Student: The target is human nucleolar MIF4G domain-containing protein 1 (NOM1), or a portion of it, and the binder is an antibody Fv.

Target sequence: KKHVKGLLNRLSEPNMASISGQLEELYMAHSRKDMNDTLTSALMGACVTASAMPSRLMMEHVLLVSILHHTVGIEVGAHFLEAVVRKFDAIYKYGSEGKECDNLFTVIAHLYNFHVVQSLLIFDILKKLIGTFTEKDIELILLMLKNVGFSLRKDDALSLKELITEAQTKASGAGSEFQDQTRIRFMLETMLALKNND

Starting binder: VH: QVQLVQSGAEVKKPGSSVKVSCKASGGPFEIFAMHWVRQAPGQGLEWIGRIIPIFDIANYNQKFKGRATITADKSTSTAYMELSSLRSEDTAVYYCARDRLIGNTFDIWGQGTLVTVSS VL: QIQLTQSPSSLSASVGDRVTITCSASQSIHYMYWYQQKPGKAPKAWIKTASSLESGVPSRFSGSGSGTDYTLTISSLQPEDFATYYCQQYYWIPLTFGGGTKVEIK

Predicted complex (target, then binder):
Amino acid sequence: KKHVKGLLNRLSEPNMASISGQLEELYMAHSRKDMNDTLTSALMGACVTASAMPSRLMMEHVLLVSILHHTVGIEVGAHFLEAVVRKFDAIYKYGSEGKECDNLFTVIAHLYNFHVVQSLLIFDILKKLIGTFTEKDIELILLMLKNVGFSLRKDDALSLKELITEAQTKASGAGSEFQDQTRIRFMLETMLALKNND
Amino acid sequence: QVQLVQSGAEVKKPGSSVKVSCKASGGPFEIFAMHWVRQAPGQGLEWIGRIIPIFDIANYNQKFKGRATITADKSTSTAYMELSSLRSEDTAVYYCARDRLIGNTFDIWGQGTLVTVSS
Amino acid sequence: QIQLTQSPSSLSASVGDRVTITCSASQSIHYMYWYQQKPGKAPKAWIKTASSLESGVPSRFSGSGSGTDYTLTISSLQPEDFATYYCQQYYWIPLTFGGGTKVEIK
């Protein structure tokens, strides 16, 4: 466990191949279950913090998962995704004053960007947030679109169009409960810009 | 070993409803998608819908929206598909199938449940 | 919805023959998925992401293609390959399957 943490603390793009190779050797020397538990625990500790994680550092950690998912086996990505989803659900339901929820949502976005999960999962989550349509939900929608909007349009422009239609319908039905309707308008403008611009 | 065990065959009258169960054992349940696919006698496969229990998200083929209801009970690791206003063309084998959301295949299938709709 | 057109709908071939099944999508998709189904049994995942064989699938099977056109090939047909093969897309809801190709051994 300490060795895995040490490798992750040194992780950067220039040393990615060296660190992934050392982790592959550890997978050969230990049980896959123990390695998946240890790696996932260390990654969650590094990525799920109260403060906003630098975007580049987050991407490097998720890229490592994607590499090992391909080179060691799909259980690496599956085990990590399971932990991420469980933690996100818990934090979303009970709230958090820190950036843990944003960081977890960004991890999910990068799992999509690096082809560990597909766009259908991202659209499902976005549709759920549009359905509940709280101020927090709008901020999470904006965060996701910032990280994956162009990729979603490239992968499935028609699903993006449907998502925009659902958001427009929900916004027109939103009453005076919202204290600041500017964020709703910004969300819709952001979605339309993604649909129309490259 | 992960297994999906479905409820037994049913014979139903037109206009009634049927609820088929699919119990997962040997692995996690709530974080995976559970799909429902049917196959009429001598015919191909038709997707009905899916649920992702942890998010409580269900999606349906529009052909069945309004008649199909897909639910999950996380405490028993059981998914359900209910189809209402049954017609003779609903006679089919109904399968549940697991989707880990990684690799995007239906990797484990239930044994199938024959639903026969006749008067 | 994305239509998948499989061809042929059925075929009969001898042991050792090379068999090719095609699947055309009504629009470009990222990957095709293939299932094998034997009479009276649930389908089995067979080929994922257009070309990757599931565990336990004999190396005589292969998959290829991109965009709208995909193939499943059996390089040397064996008696146990008698089954119906379905292609499937996972790009867009509703998820859809091809009509199936029934492979019979002469």
């Amino acid at each position: 466990k300490k060795h895995v943490k040490g490798l992750l603390n040194r992780l950067s793009e220039p040393n990615m191949a060296s660190i992934s190779g050392q982790l592959e050797e550890l997978y050969m020397a230990h049980s896959r279950k123990d390695m998946n538990d240890t790696l996932t625990s260390a990654l969650m500790g590094a990525c799920v913090t109260a403060s906003a994680m630098p975007s580049r550092l987050m991407m490097e950690h998720v890229l490592l998962v994607s590499i090992l998912h391909h080179t060691v086996g799909i259980e690496v990505g599956a085990h990590f995704l399971e932990a991420v989803v469980r933690k996100f659900d818990a934090i979303y339901k009970y709230g958090s004053e820190g950036k843990e929820c944003d960081n977890l949502f960004t991890v999910i976005a990068h799992l999509y960007n690096f082809h560990v999960v597909q766009s259908l999962l991202i659209f499902d989550i976005l549709k759920k947030l549009i359905g509940t349509f709280t101020e927090k939900d709008i901020e999470l929608i904006l965060l996701m679109l910032k990280n994956v909007g162009f990729s979603l349009r490239k992968d499935d422009a028609l699903s993006l169009k449907e998502l925009i239609t659902e958001a427009q319908t929900k916004a027109s039905g939103a009453g005076s409960e919202f204290q600041d309707q500017t964020r709703i308008r910004f969300m819709l403008e952001t979605m339309l810009a993604l649909k129309n611009n490259d | 070993q992960v297994q999906l065990v479905q409820s037994g065959a049913e014979v139903k009258k037109p206009g009634s409803s049927v609820k088929v169960s699919c119990k997962a054992s040997g692995g996690p349940f709530e974080i995976f998608a559970m799909h429902w696919v049917r196959q009429a006698p001598g015919q191909g496969l038709e997707w009905i819908g899916r649920i992702i229990p942890i998010f409580d998200i269900a999606n349906y083929n529009q052909k069945f929206k309004g008649r199909a209801t897909i639910t999950a009970d996380k405490s028993t690791s059981t998914a359900y598909m209910e189809l209402s206003s049954l017609r003779s063309e609903d006679t089919a084998v109904y399968y549940c199938a697991r989707d880990r959301l990684i690799g995007n295949t239906f990797d484990i299938w239930g044994q199938g449940t024959l639903v026969t709709v006749s008067s | 919805q994305i239509q998948l057109t499989q061809s042929p709908s059925s075929l009969s071939a001898s042991v050792g023959d090379r068999v090719t099944i095609t699947c055309s999508a009504s629009q470009s998709i990222h990957y095709m998925y293939w299932y094998q189904q034997k009479p009276g049994k649930a389908p089995k995942a067979w080929i994922k992401t257009a070309s990757s064989l599931e565990s336990g699938v004999p190396s005589r099977f292969s998959g290829s293609g991109s965009g709208t056109d995909y193939t499943l090939t059996i390089s040397s047909l064996q008696p146990e390959d008698f089954a119906t093969y379905y292609c499937q897309q996972y790009y867009w809801i509703p998820l859809t399957f091809g009509g199936g190709t029934k492979v019979e051994i002469k």

What is the site like?

Tutor: It is mostly helical. Hydrophobic residues such as I74, L81, V85, L120 and L121 lie among charged ones, including E75, E82, R86 and D124, while loops supply Q118 and D156. Binder residues carry HC or LC for heavy or light chain, numbered sequentially along each, and unprefixed residues belong to the target. None of these binders has been made or tested, so all structures and binding effects are predictions. Each variant is ranked against the reference, the best design so far.

Student: What happens to affinity when HC N59→Y/HC I102→W/LC H30→Y is introduced?

Tutor: Predicted affinity falls, so the starting design remains the reference. HC I102 in CDR-H3 originally rests against A78, L81 and V116, while HC N59 and LC H30 only graze the target. The variant cannot be placed reliably. Tryptophan may be too bulky here, but the blame cannot be pinned on one substitution.

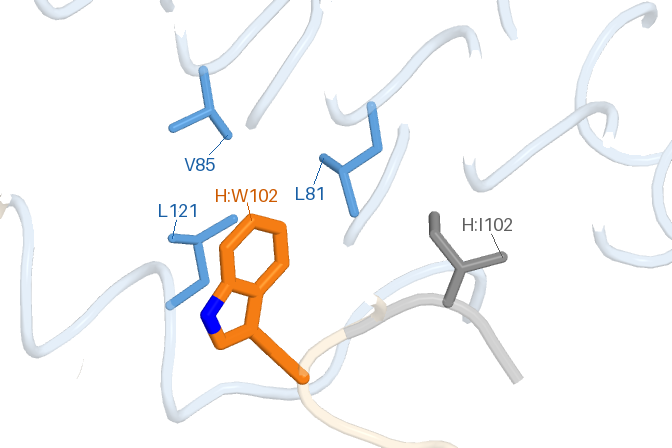
HC I102→W is shown near L81, V85 and L121, with the old binder laid onto the new pose, the old side chain gray, the new one orange and target residues blue. These views use one predicted model apiece and draw its polar contacts as dashes; only those that persist from model to model count as bonds in the text.

Student: Would you expect HC I52→S/LC I93→M to loosen the binder's hold?

Tutor: No, the predicted hold tightens greatly, and both substitutions carry forward. In CDR-H2, HC I52 hardly reaches L121 and D124, whereas serine hydrogen-bonds to D124. Nearby, HC F55 gains packing against F88 and L121 but loses a backbone hydrogen bond to K128. LC 93 meets L120 either way. A small hydroxyl side chain plausibly suits the aspartate, though neither substitution is seen alone.

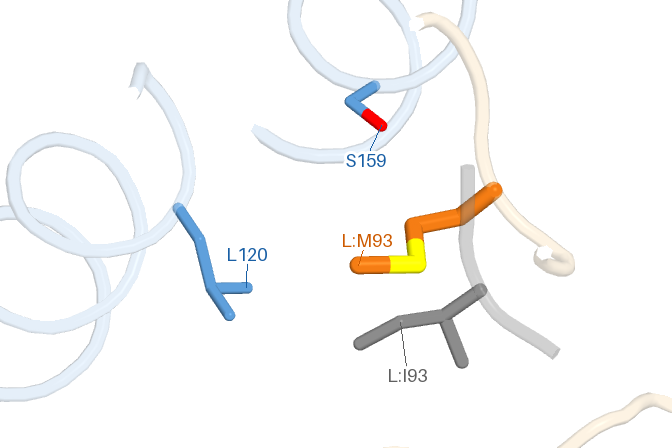
LC I93→M is shown with L120 and S159.

Student: With LC M93→Y, is binding tightened or loosened?

Tutor: Seemingly neither, in the prediction, so methionine stays. Tyrosine at this CDR-L3 position keeps the packing against L120, suggesting there is room for a ring. HC D99 also gains a hydrogen bond to Q118, while HC I54 loses touch with V85.

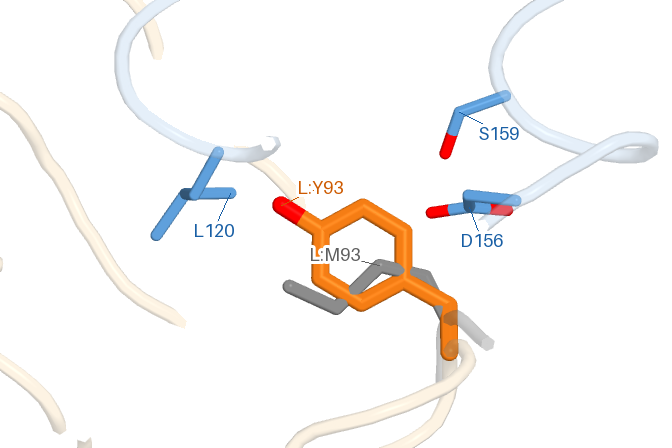
LC M93→Y is shown with L120, D156 and S159.

Student: Does HC I102→H weaken binding?

Tutor: Yes, it is predicted to, and the reference stands. Isoleucine lies against I74 and A78, but histidine sits against L121 instead, leaving HC L101 to take over that patch. The loop appears to rearrange, perhaps because a polar ring is a poor substitute for an aliphatic side chain on this hydrophobic surface.

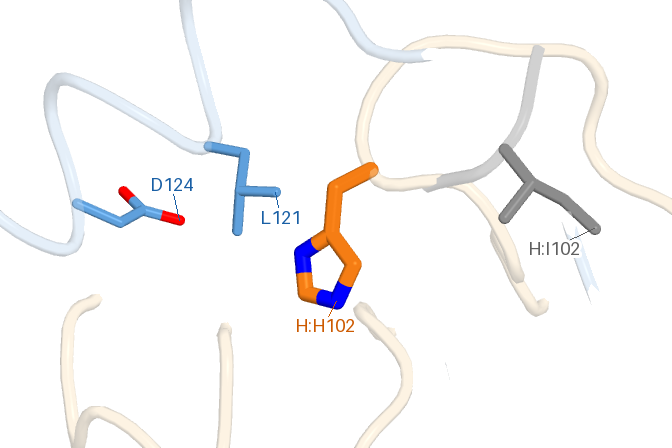
HC I102→H is shown with L121 and D124, the old binder superimposed on the new pose.

Student: Is the LC M93→H variant a stronger binder than the reference?

Tutor: No, it is computed to be weaker and is dropped. Histidine gives up methionine's contact with L120 and only brushes D156 and S159. Elsewhere, HC N104 engages Q118 as LC Y90 leaves it. Since tyrosine is tolerated, polarity seems a likelier problem than size.

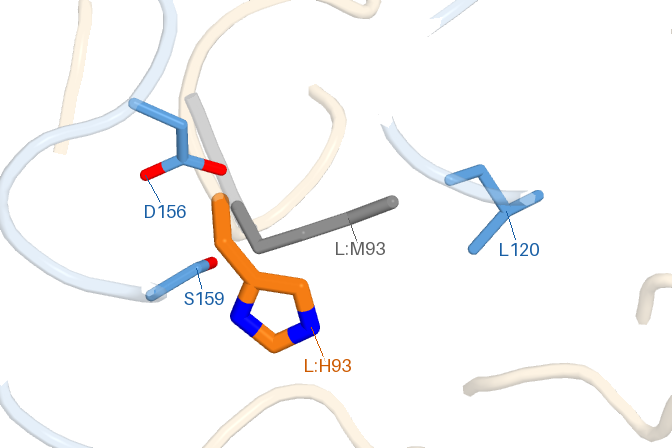
LC M93→H is shown with L120, D156 and S159.

Student: What happens to affinity with LC K48→F?

Tutor: Predicted affinity holds steady, so lysine stays. This framework residue scarcely reaches I74, and phenylalanine packs against it properly. However, HC R100 loses its salt bridge with E75, which may cancel the hydrophobic gain.

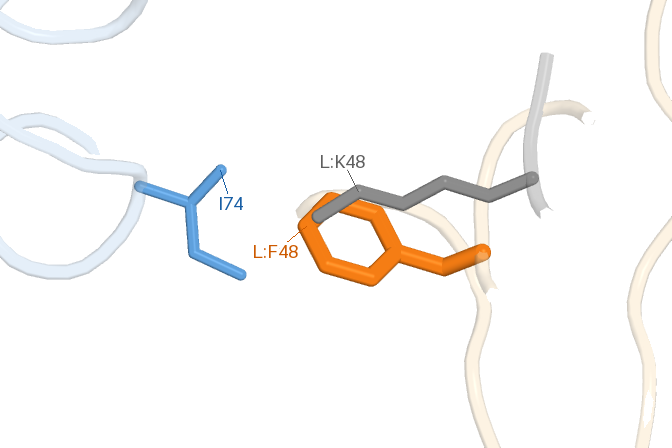
LC K48→F is shown with I74.

Student: Would you expect LC K48→Y to loosen the hold?

Tutor: No, the modelled hold is about the same, and the reference is unchanged. Tyrosine also settles against I74, and the bridge from HC R100 to E75 again disappears. Both rings seem to make the same trade, which is a reason to look beyond the substituted residue.

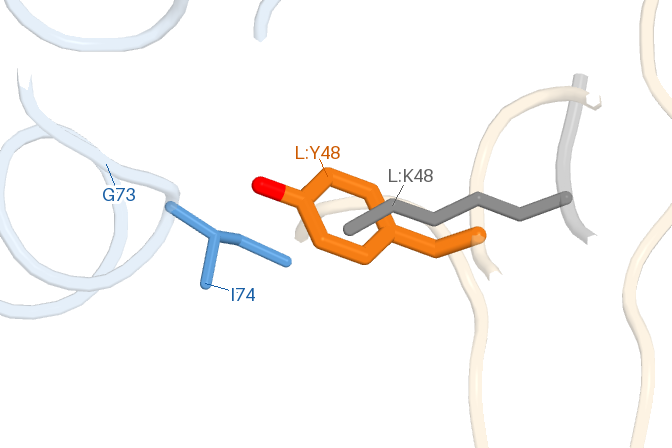
LC K48→Y is shown with G73 and I74.

Student: With LC M93→L, is binding tightened or loosened?

Tutor: Slightly tightened, by the look of the prediction, and leucine joins the reference. It actually makes less contact with L120 than methionine does. HC N104 gains packing against Q118, and HC I102 loses I74. These contacts do not clearly explain the small gain.

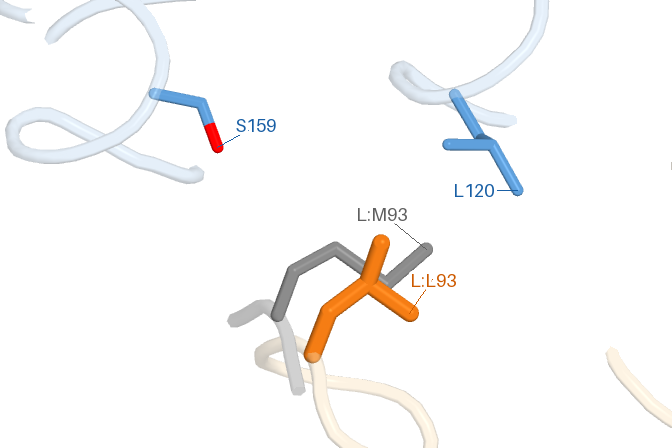
LC M93→L is shown with L120 and S159.

Student: Does HC F32→N/LC L93→V weaken binding?

Tutor: Yes, predicted binding weakens, and neither is kept. HC F32 in CDR-H1 leans against E82, whereas the smaller asparagine finds no stable contact. Valine packs against L120 more fully than leucine does. Losing the ring is a plausible cost, but its effect cannot be separated from valine's.

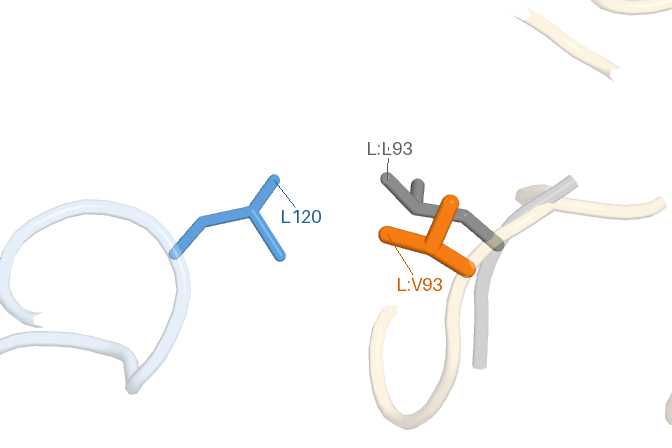
LC L93→V is shown with L120.

Student: Is the HC I54→Y/HC F55→I variant a stronger binder than the reference?

Tutor: No, it is predicted to be far weaker and is set aside. In the reference, HC I54 contacts V85 and D89, while HC F55 nestles among F88, L121, D124 and I125. The variant has no dependable pose, so its contacts are uncertain. Both positions remain largely hydrophobic, which suggests that the tip of CDR-H2 also needs the right shapes in the right order.

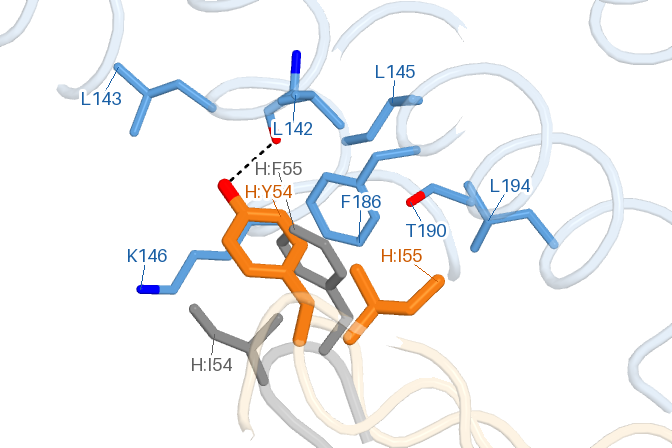
HC I54→Y/HC F55→I is shown with L142, L143, K146 and F186, the old binder superimposed on the new pose.

Student: What happens to affinity when HC F32→H/LC W92→R is introduced?

Tutor: Predicted affinity rises, making this the reference. Histidine preserves the ring contact with E82. In CDR-L3, tryptophan simply lies against D156, whereas arginine keeps that contact and adds a salt bridge to D156 and a hydrogen bond to the backbone of D155. Positive charge suits this acidic edge, although the pair must share the credit. Elsewhere, HC L101 gains V85, LC K48 meets I74, and the HC G103 backbone hydrogen-bonds to Q118.

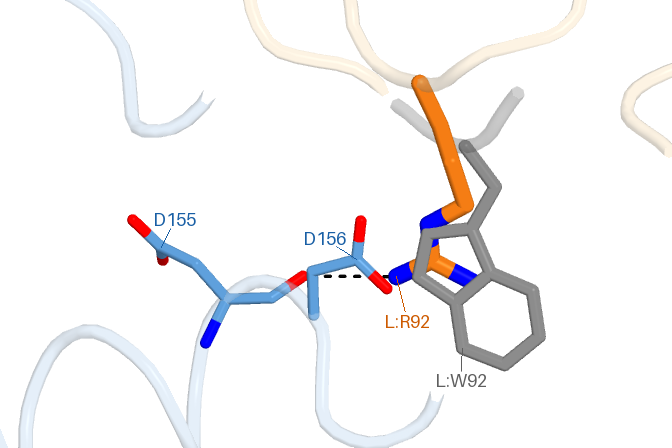
LC W92→R is shown with D155 and D156.

Student: Would you expect HC N59→V/HC G103→A to loosen the hold?

Tutor: Yes, the modelled hold loosens, so both are dropped. HC 59 in CDR-H2 only skims D124 and K127 with either side chain. In CDR-H3, alanine touches I74 but lacks glycine's backbone bond to Q118, and HC L101 loses V85 and L121. That points toward alanine disturbing the loop, without clearing valine.

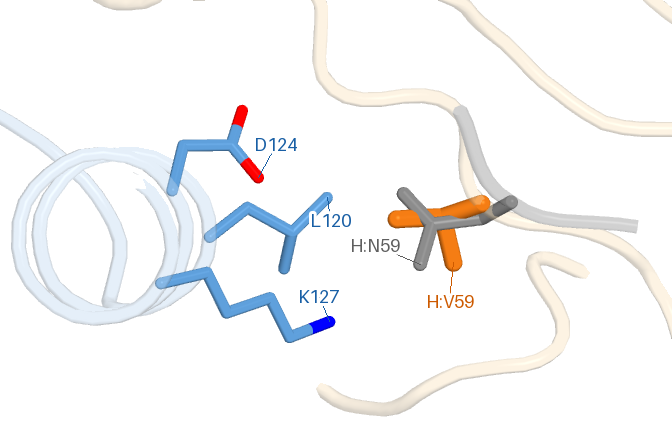
HC N59→V is shown with L120, D124 and K127.

Student: With HC G103→T alone, is binding tightened or loosened?

Tutor: Loosened, going by the prediction, so glycine stays. Threonine likewise exchanges the backbone bond to Q118 for contact with I74. Again HC L101 loses L121, and a new hydrogen bond from HC N104 to Q118 apparently does not compensate. The loop probably sits best with no side chain here.

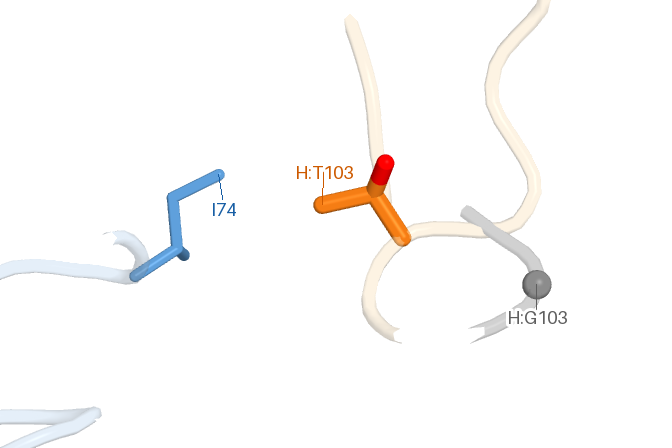
HC G103→T is shown with I74, the old binder superimposed on the new pose.

Student: Does HC L101→Y weaken binding?

Tutor: No, predicted binding looks unaffected, and leucine is retained. This CDR-H3 leucine contacts L81, E82, V85 and L121. Tyrosine instead lies against L120 and L121, hydrogen-bonds to D124 and makes a backbone-to-backbone bond with Q118. Meanwhile, HC H32 loses its packing against E82, HC R100 its bridge to E82, and HC G103 its bond to Q118. The gains and losses appear to balance.

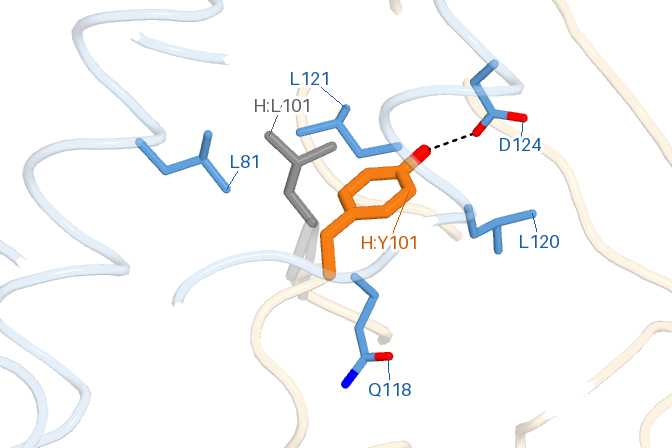
HC L101→Y is shown with L81, Q118, L120, L121 and D124, the old binder superimposed on the new pose.

Student: Which design ranks highest overall?

Tutor: The one carrying HC F32→H/HC I52→S/LC W92→R/LC I93→L. It is predicted to bind far better than the start, and its interface is modelled with confidence.

Final binder: VH: QVQLVQSGAEVKKPGSSVKVSCKASGGPFEIHAMHWVRQAPGQGLEWIGRISPIFDIANYNQKFKGRATITADKSTSTAYMELSSLRSEDTAVYYCARDRLIGNTFDIWGQGTLVTVSS VL: QIQLTQSPSSLSASVGDRVTITCSASQSIHYMYWYQQKPGKAPKAWIKTASSLESGVPSRFSGSGSGTDYTLTISSLQPEDFATYYCQQYYRLPLTFGGGTKVEIK

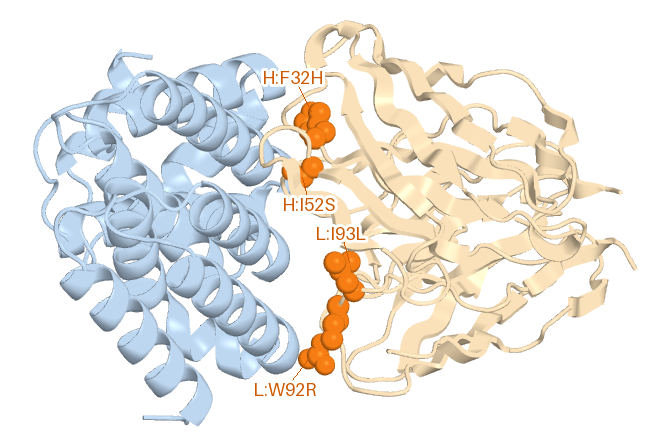
The whole complex is shown with the target pale blue, the binder pale orange and side chains that differ from the start as orange spheres.

Student: So what does this target want from a binder?

Tutor: The predictions favor a hydrophobic center flanked by matching charges. An aromatic HC F55 covers V85, L121 and I125, beside a branched HC I54. Aliphatic HC L101 and HC I102 cover the surface around L81, HC I31 lies along E82, V85 and R86, and LC Y90 and LC L93 meet L120. Arginines answer the acids, with HC R50 bridging to D124, HC R100 to E75 and E82, and LC R92 to D156.

They also favor glycine at HC 103 and, on the evidence of paired substitutions, a ring at HC 32 and serine at HC 52, although the serine's bond to D124 does not persist in the final model. Aromatics at LC 48 and tyrosine at HC 101 or LC 93 are tolerated without predicted benefit. The predictions argue against histidine at HC 102 or LC 93, adding a side chain at HC 103, and especially reversing the aliphatic and aromatic order at HC 54 and HC 55.